# An antibody Fv against a PNPOx-like domain: chemistry at a mixed strand and loop site

The target is a pyridoxamine 5'-phosphate oxidase N-terminal domain-containing protein from Candidatus Wolfebacteria, and the site on it poses two problems at once. Its strands offer a greasy patch made by V16, F32, V33 and F68, with the basic residues R14 and K15 on one side and the acidic E34 close by. Its loops and a short helical stretch offer mostly polar groups, N48, Q49, T51, D99 and N100, with F103 among them. A binder must bury hydrophobic side chains against the first region and satisfy hydrogen-bonding groups in the second.

Target sequence: MNLTEKQKELLNRRKVVALATASKDADPQVTFVEINLVEDDDLVFTDNQMTTARNNILENGKVVLMAFEQDYGYCLKLFGTAQYHTGGERFEYVKHLADNEGFSPRAAVVITIEHVIEFS

Starting antibody, heavy and light variable domains: VH: QVQLLQSGAELVRPGSSVKISCKASGYDFTRAYIHWVKQRPGQGLEWIGQIFLFLGEVHYNGNFRDKATLTADKSSSTAYMHLSSLTSEDSAVYFCARQLVSRPYNFYWGQGTLVTVSA VL: DIQMTQSPASLSVSVGETVTITCRASENIDDGLIWYQQKQGKSPQLLVYAADNLLDGVPSRFSGSGSGTQYSLKINSLQSEDFGSYYCQHAYDEPITFGAGTKLEIK

This is the structural model for those sequences.
């Protein structure tokens, strides 16, 4: 599913989003993450120090992301599937980001977007 | 280069107030928490509270809710802590520390601000 | 709130000795533990993040270990510059909290 230009604009500007994951037993987890790349149908962020969210993604990739204006006048819920990459093109991309300089990223997390709910 | 530059030492009288600044540079000020920590001479570290500009939210240690007020100015990338109704118990070094969303266990600390409350 | 119980409160040791400082969390903090060194009059200096990751530039004689509720900082073959105070901290949940500290003194 392709993101609109308006949706991509919010994600590129606000960058910090809430990431919801769950275990196979439906134990939920929410954390903030920083989006590193916005493409038409996927998002990429870096796993530097995730704990429970990483385990949930490795166990099952079902995720929801929430992005929003600070005044909540425009919000997105992004439903998708996460994949955890410890090598390959997406991993090389996050390794060389300026924001990751001086750190050793564990993985690139790639979210394939399945559907979006807008609220304004 | 990440920097957290705190305002200079303060010598103040009991019952007065003080405002300490923490100017951030070298990172996106809105993508991080700013924490404030108290350390009395020869004592350990005590968390006062945090501000997260991305959400505009402030959380306090209950012991400091009536003592400290945390604010920030996005345009100058500066966090502030206001301490009111000062007593000798408030004499301490006060630190600001930055916690990144992407690296929640990597804290970067300011140099500290000495506040001395003296009659 | 998650409480951090750090021990010992102080150690008197000689250069060349090996020491272990421990930190216990009142509940699982899932490796969300940080170790600091603090010299008198200075800000805390990060040594170890996420339980066992040594910050670049920290000597390899320092190591962190542990999981769940039990964590340790080990200093092999102490050097004269290693004396000072050490603190653990968690950042797993709000509020962050600190151990009471360990003062490491030369014998």
């Amino acid at each position: 599913m392709n993101l609109t230009e308006k949706q991509k604009e919010l994600l590129n500007r606000r960058k910090v989003v809430a990431l919801a994951t769950a275990s196979k037993d439906a134990d939920p987890q929410v954390t903030f993450v920083e989006i590193n790349l916005v493409e038409d149908d996927d998002l990429v962020f870096t796993d530097n120090q995730m704990t429970t969210a990483r385990n949930n993604i490795l166990e099952n990739g079902k995720v929801v992301l929430m992005a929003f204006e600070q005044d909540y006048g425009y919000c997105l819920k992004l439903f998708g599937t996460a994949q955890y990459h410890t090598g390959g093109e997406r991993f090389e991309y996050v390794k060389h980001l300026a924001d990751n300089e001086g750190f050793s990223p564990r993985a690139a997390v790639v979210i394939t977007i399945e559907h979006v709910i807008e609220f304004s | 280069q990440v920097q957290l530059l705190q305002s200079g030492a303060e010598l103040v009288r009991p019952g007065s107030s003080v405002k300490i600044s923490c100017k951030a540079s070298g990172y996106d000020f809105t993508r991080a928490y700013i924490h404030w920590v108290k350390q009395r001479p020869g004592q350990g570290l005590e968390w006062i509270g945090q501000i997260f500009l991305f959400l505009g939210e402030v959380h306090y240690n209950g012991n400091f809710r009536d003592k400290a007020t945390l604010t920030a100015d996005k345009s100058s990338s500066t966090a502030y802590m206001h301490l009111s109704s000062l007593t000798s118990e408030d004499s301490a070094v006060y630190f600001c520390a930055r916690q990144l969303v992407s690296r929640p266990y990597n804290f970067y600390w300011g140099q500290g601000t000495l506040v001395t409350v003296s009659a | 709130d998650i409480q951090m119980t750090q021990s010992p409160a102080s150690l008197s040791v000689s250069v060349g000795e090996t020491v272990t400082i421990t930190c216990r969390a009142s509940e699982n903090i899932d490796d969300g533990l940080i170790w600091y060194q603090q010299k008198q009059g200075k800000s805390p200096q990060l040594l170890v993040y996420a339980a066992d990751n040594l910050l670049d530039g920290v000597p390899s004689r320092f190591s962190g270990s542990g999981s769940g509720t039990q964590y340790s900082l080990k200093i092999n073959s102490l050097q004269s510059e290693d004396f000072g105070s050490y603190y653990c901290q968690h950042a797993y949940d709000e509020p962050i909290t600190f151990g009471a500290g360990t003062k490491l003194e030369i014998k």

Residues are numbered sequentially along each chain. All structures here are computer models, and every verdict on binding was computed from them; nothing was measured.

In the starting model, the heavy chain covered most of the site. F54 and L55 in CDR-H2 and V101 in CDR-H3 lay against the greasy patch, R31 in CDR-H1 formed a salt bridge with target E34, and R103, Y105 and N106 in CDR-H3 met the polar loops. The light chain added D30 in CDR-L1 and the framework residue Y49. Each design below changed the parent, meaning the best design so far.

1. The first design carried light-chain D30K + Y49R. It is expected to bind about as well as the parent, which was kept. In the parent, the D30 side chain hydrogen-bonded to target T51 and T52, and Y49 packed against Q49. K30 and R49 kept only slight contact with the target. Elsewhere, heavy-chain Y27 gained a hydrogen bond to E34, while heavy-chain R103 lost its packing on Q49. The new hydrogen bond may have offset some of the loss, but the contacts do not settle why the balance came out even.

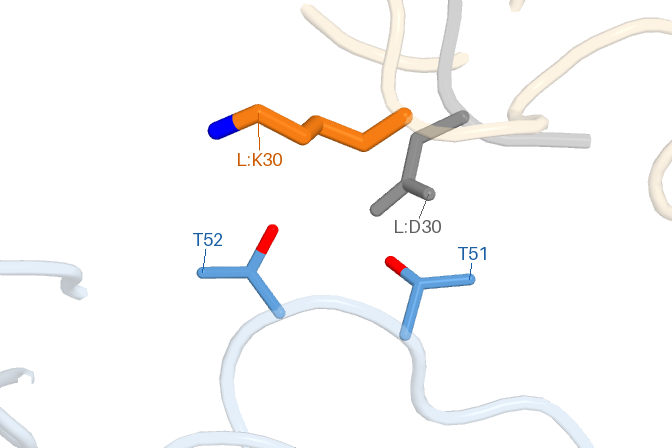
Light-chain D30K beside target residues T51 and T52, with the old side chain in gray, the new one in orange and the target in blue. Only one of the repeated predictions is pictured each time, with dashes for its possible hydrogen bonds; the text follows the consensus of the predictions, so the two can differ.

2. Heavy-chain Y105F was made alone, removing one hydroxyl group from CDR-H3. The design is expected to be a stronger binder, and it became the new parent. Y105 had packed on target Q49 and hydrogen-bonded to it through its own backbone. F105 kept both contacts and also packed on T51. The hydroxyl had made no hydrogen bond to the target, so losing it probably cost little while the less polar ring packed well.

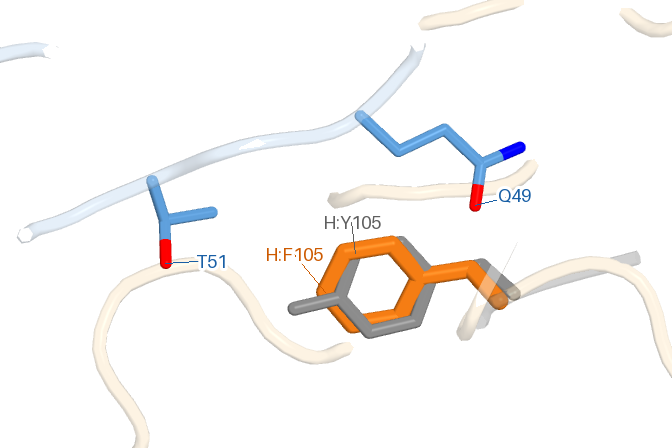
Heavy-chain Y105F beside target residues Q49 and T51.

3. Next came heavy-chain L53K + light-chain D30N. This design is expected to be a much weaker binder, so the parent stayed. Heavy-chain position 53, in CDR-H2, touched target Q70 only lightly both before and after the mutation. On the light chain, D30 had hydrogen-bonded to T52, whereas N30 packed on T51 instead. These changes look too small to explain so large a drop, and the pair cannot be separated.

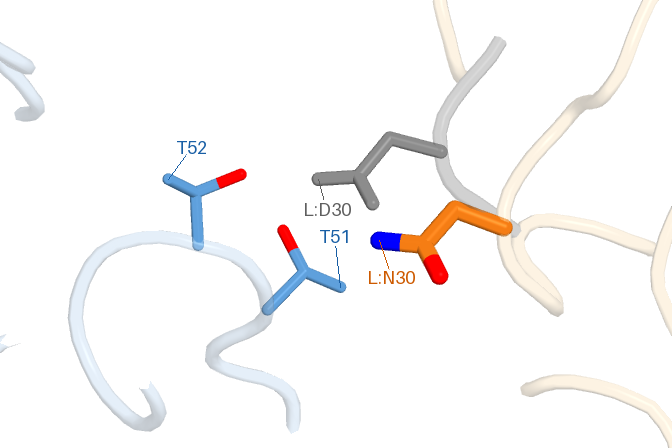
Light-chain D30N beside target residues T51 and T52.

4. Three mutations were combined: heavy-chain F54D + S102Y and light-chain D30S. The design is expected to be a much weaker binder, and the parent was kept. F54 had packed on target R14, V16 and F68, but D54 had only slight contact with Q70. Y102 did gain packing on V16, F32, V33 and E34, while S30 lost the hydrogen bond to T52. The whole pose shifted, and heavy-chain R31 lost its salt bridge with E34. Replacing an aromatic ring with a small charged group beside a greasy patch is a likely part of the cost, though no single mutation can be blamed.

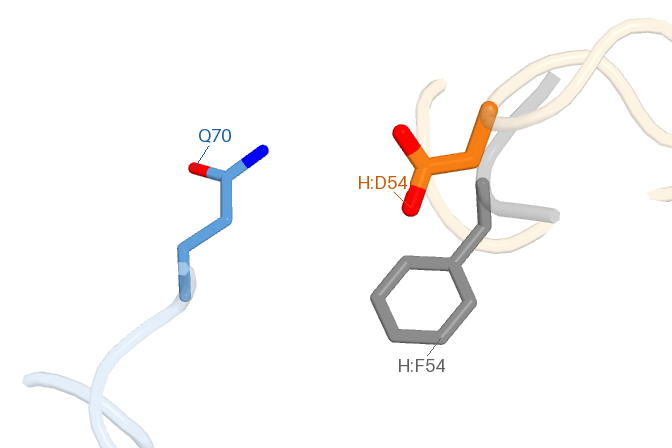
Heavy-chain F54D near target residue Q70, with the old binder laid onto the new pose.

5. Heavy-chain L53P + V101I followed. The design is expected to be a weaker binder and did not replace the parent. L53 had made only light contact with target Q70, and P53 made no lasting contact. V101 had packed on V16, F32 and V33; I101 kept the first two and lost V33. The pose also moved, again without the salt bridge between R31 and E34. The loss of that bridge may have contributed, but the two mutations were not tested apart.

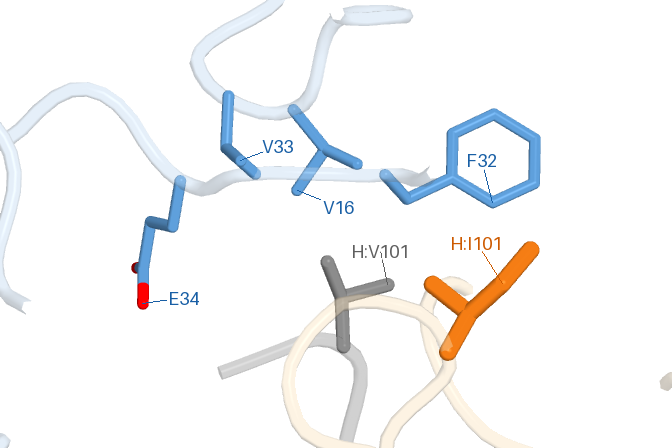
Heavy-chain V101I beside target residues V16, F32, V33 and E34.

6. Heavy-chain N106Q + light-chain G32N is expected to be a stronger binder, and this design became the new parent. The contacts do not explain the gain. N106 had hydrogen-bonded to target Q49, while the longer Q106 only grazed Q49 and F103. Light-chain position 32, in CDR-L1, had no lasting target contact before or after. Which mutation helped remains open.

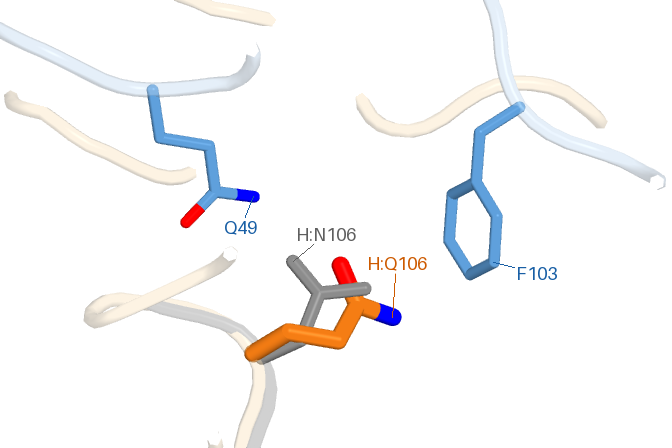
Heavy-chain N106Q beside target residues Q49 and F103.

7. Heavy-chain V101L was tested by itself. Adding this one carbon is expected to give a weaker binder, so the parent stayed. V101 had packed on target V16, F32 and V33, whereas L101 packed on V16 and F32 only. The bulkier side chain probably fitted this spot less well.

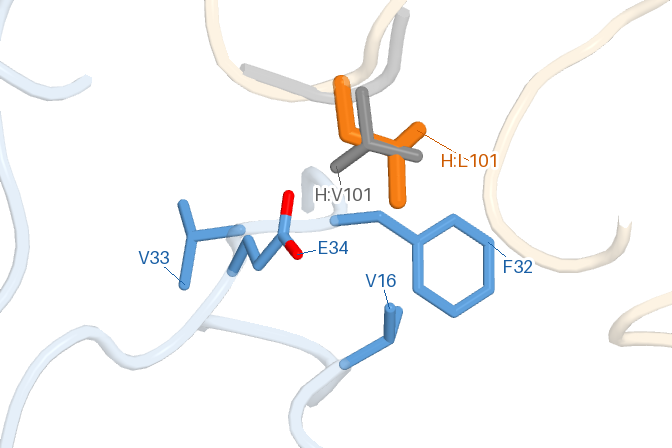
Heavy-chain V101L beside target residues V16, F32, V33 and E34.

8. Heavy-chain R31L + R103N removed two positive charges. The design is expected to bind about as well as the parent, which was retained. R31 had formed the salt bridge with target E34, and L31 had only slight contact there. R103 had packed on N48, Q49 and F103 and hydrogen-bonded to N100 and the backbone of D99; N103 kept the packing on N48 and F103 and the bond to the D99 backbone. In a shifted pose, heavy-chain L100 packed on D99, and V101 and S102 packed on E34. These new contacts may have made up for the lost ones.

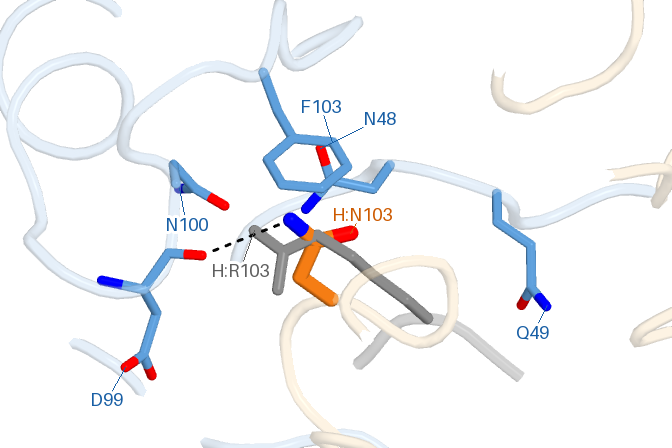
Heavy-chain R103N beside target residues N48, Q49, D99, N100 and F103.

9. Heavy-chain R31L was then made without a partner. The design is expected to be a much weaker binder, and the parent stayed in place. L31 packed on target V16 but lost the salt bridge with E34 and the packing on K15. In CDR-H2, F54 lost its backbone hydrogen bond to R14 and its packing on V16, and L55 no longer packed on F32. Losing a charge pair probably hurt here, although the previous design shows that a change at position 103 can offset it.

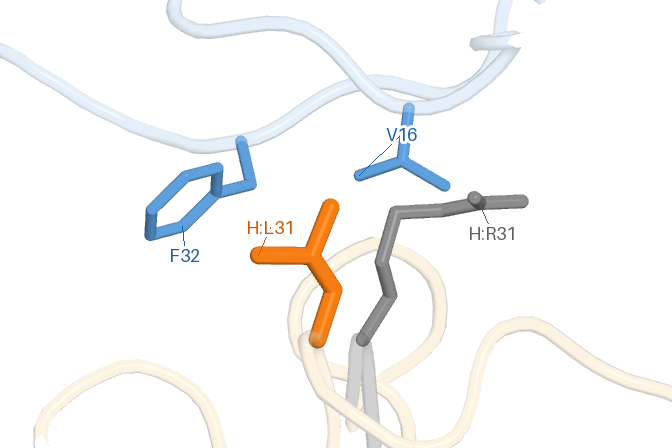
Heavy-chain R31L beside target residues V16 and F32, with the old binder laid onto the new pose.

10. Heavy-chain R31L + R103N + Q106N added one mutation to the pair seen in design 8. It is expected to be a stronger binder than the parent and took its place. L31 packed on target K15 and V16. N103 kept its hydrogen bonds to N100 and the D99 backbone, and the N106 side chain bonded to the D99 backbone while packing on F103. Since the pair alone had only matched the parent, Q106N appears to supply the gain in this setting, probably because the shorter amide fits better beside D99.

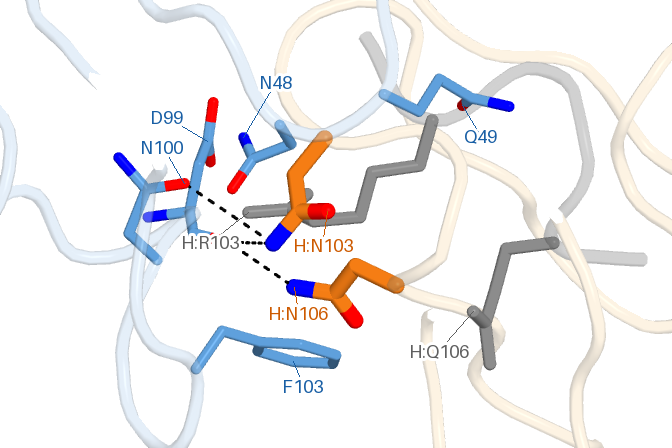
Heavy-chain R103N and Q106N beside target residues N48, Q49, D99, N100 and F103.

11. Heavy-chain L55I + V101L is expected to be a weaker binder, leaving the parent unchanged. L55 had packed on target F32 and F68, and I55 kept only F32. V101 had packed on V16, V33 and E34; L101 gave up E34 but gained F32. As in design 7, the larger side chain at 101 may have fitted poorly, though L55I could share the cost.

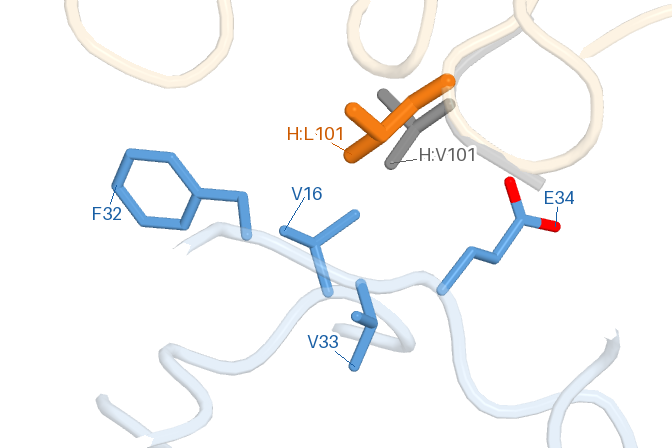
Heavy-chain V101L beside target residues V16, F32, V33 and E34.

12. Heavy-chain F54E + V101K and light-chain Y49D placed three charged residues in the interface. The design is expected to be a much weaker binder, and the parent was kept. In the parent, F54 packed on target R14, V16 and F68, V101 on V16, V33 and E34, and light-chain Y49 on F103, with a side-chain hydrogen bond to the backbone of S104. The new model was too uncertain for its contacts to be read. Charge set against greasy surface is a plausible cause, but the three effects are not separable.

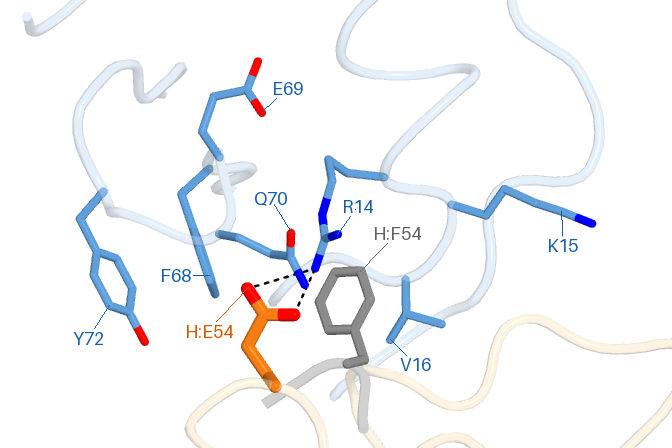
Heavy-chain F54E near target residues R14, K15, V16, F68, E69, Q70 and Y72.

13. Heavy-chain T30L + I34M altered two CDR-H1 positions. The design is expected to bind about as well as the parent, which stayed. Neither T30 nor I34 had a lasting target contact; afterwards L30 only brushed R14, and M34 still made none. With so little contact at stake, a small effect is unsurprising.

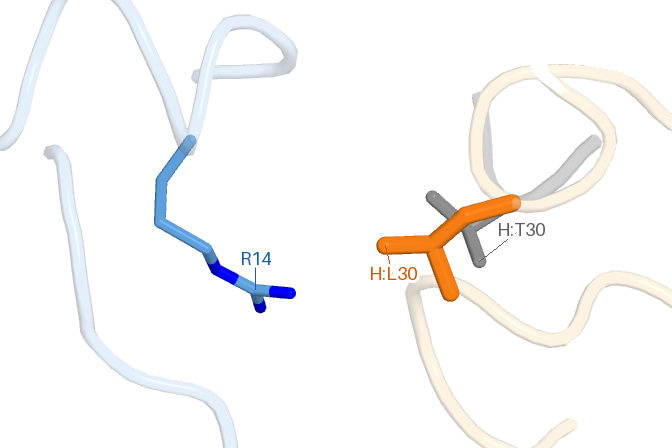
Heavy-chain T30L beside target residue R14.

14. Heavy-chain F54W exchanged one aromatic side chain for a larger one. The design is expected to be a weaker binder, so the parent remained. W54 packed on target R14 and V16 and hydrogen-bonded to the backbone of V16, but it lost F68, and V101 lost its packing on E34. The bulkier ring was probably harder to fit against the greasy patch, even with its extra hydrogen bond.

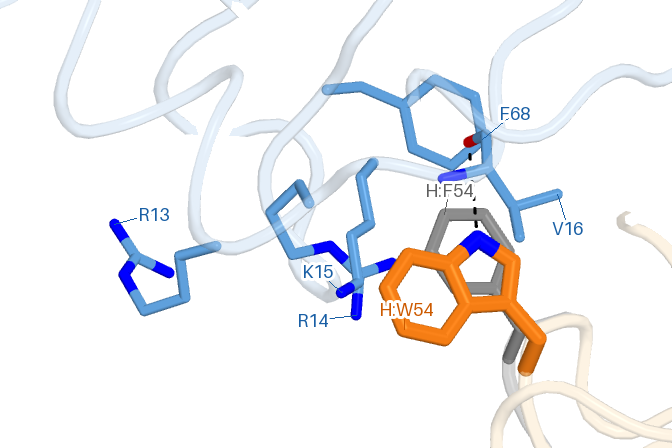
Heavy-chain F54W near target residues R13, R14, K15, V16 and F68.

15. Heavy-chain L55I was combined with light-chain D93N + I96L. This design is expected to bind about as well as the parent, which was not replaced. I55 kept the packing on target F32 and F68, and both CDR-L3 positions lacked lasting target contact before and after. Similar size and greasiness at position 55 probably explain the even result.

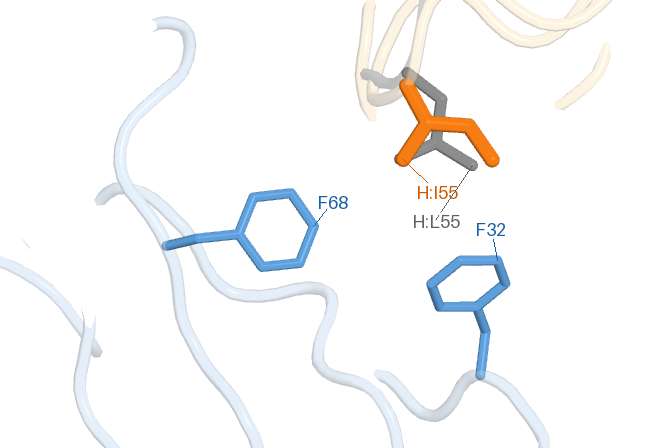
Heavy-chain L55I beside target residues F32 and F68.

The best design overall was therefore the one from paragraph 10, which is expected to be a much stronger binder than the starting antibody. It differs by heavy-chain R31L, R103N and Y105F and light-chain G32N; heavy-chain position 106 is asparagine again, as at the start.

Final antibody, heavy and light variable domains: VH: QVQLLQSGAELVRPGSSVKISCKASGYDFTLAYIHWVKQRPGQGLEWIGQIFLFLGEVHYNGNFRDKATLTADKSSSTAYMHLSSLTSEDSAVYFCARQLVSNPFNFYWGQGTLVTVSA VL: DIQMTQSPASLSVSVGETVTITCRASENIDDNLIWYQQKQGKSPQLLVYAADNLLDGVPSRFSGSGSGTQYSLKINSLQSEDFGSYYCQHAYDEPITFGAGTKLEIK

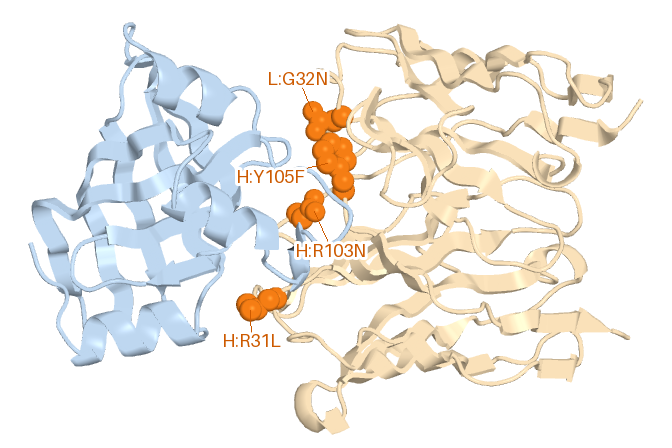
The whole final complex, with the target in pale blue, the binder in pale orange and the side chains that differ from the start as orange spheres.

The predictions favor a binder that treats the two halves of this site differently. Against V16, F32, V33 and F68, they favor hydrophobic side chains of limited size. Heavy-chain position 54 suits phenylalanine: tryptophan alone was worse, and the acidic replacements appeared only in much weaker combinations. Position 101 suits valine, since leucine alone was worse and isoleucine and lysine fared badly in company. Position 55 seems to accept leucine or isoleucine.

Around N48, Q49, D99, N100 and F103, the favored pattern is a compact polar CDR-H3 with one aromatic residue. Asparagine at 103 and 106 reaches the D99 backbone, and phenylalanine at 105 packs on N48, Q49 and F103. Position 31 depends on its surroundings: arginine paired with E34 mattered while R103 was present, yet leucine served well once 103 and 106 were both asparagine.

On the light chain, D30, N32 and Y49 all contact the target in the final model, but their replacements were never tested alone, so their worth is less certain. What the predictions most clearly advise against is oversized side chains at heavy-chain 54 and 101. They also caution, less firmly, against placing charge there, and against removing R31 without compensating changes in CDR-H3.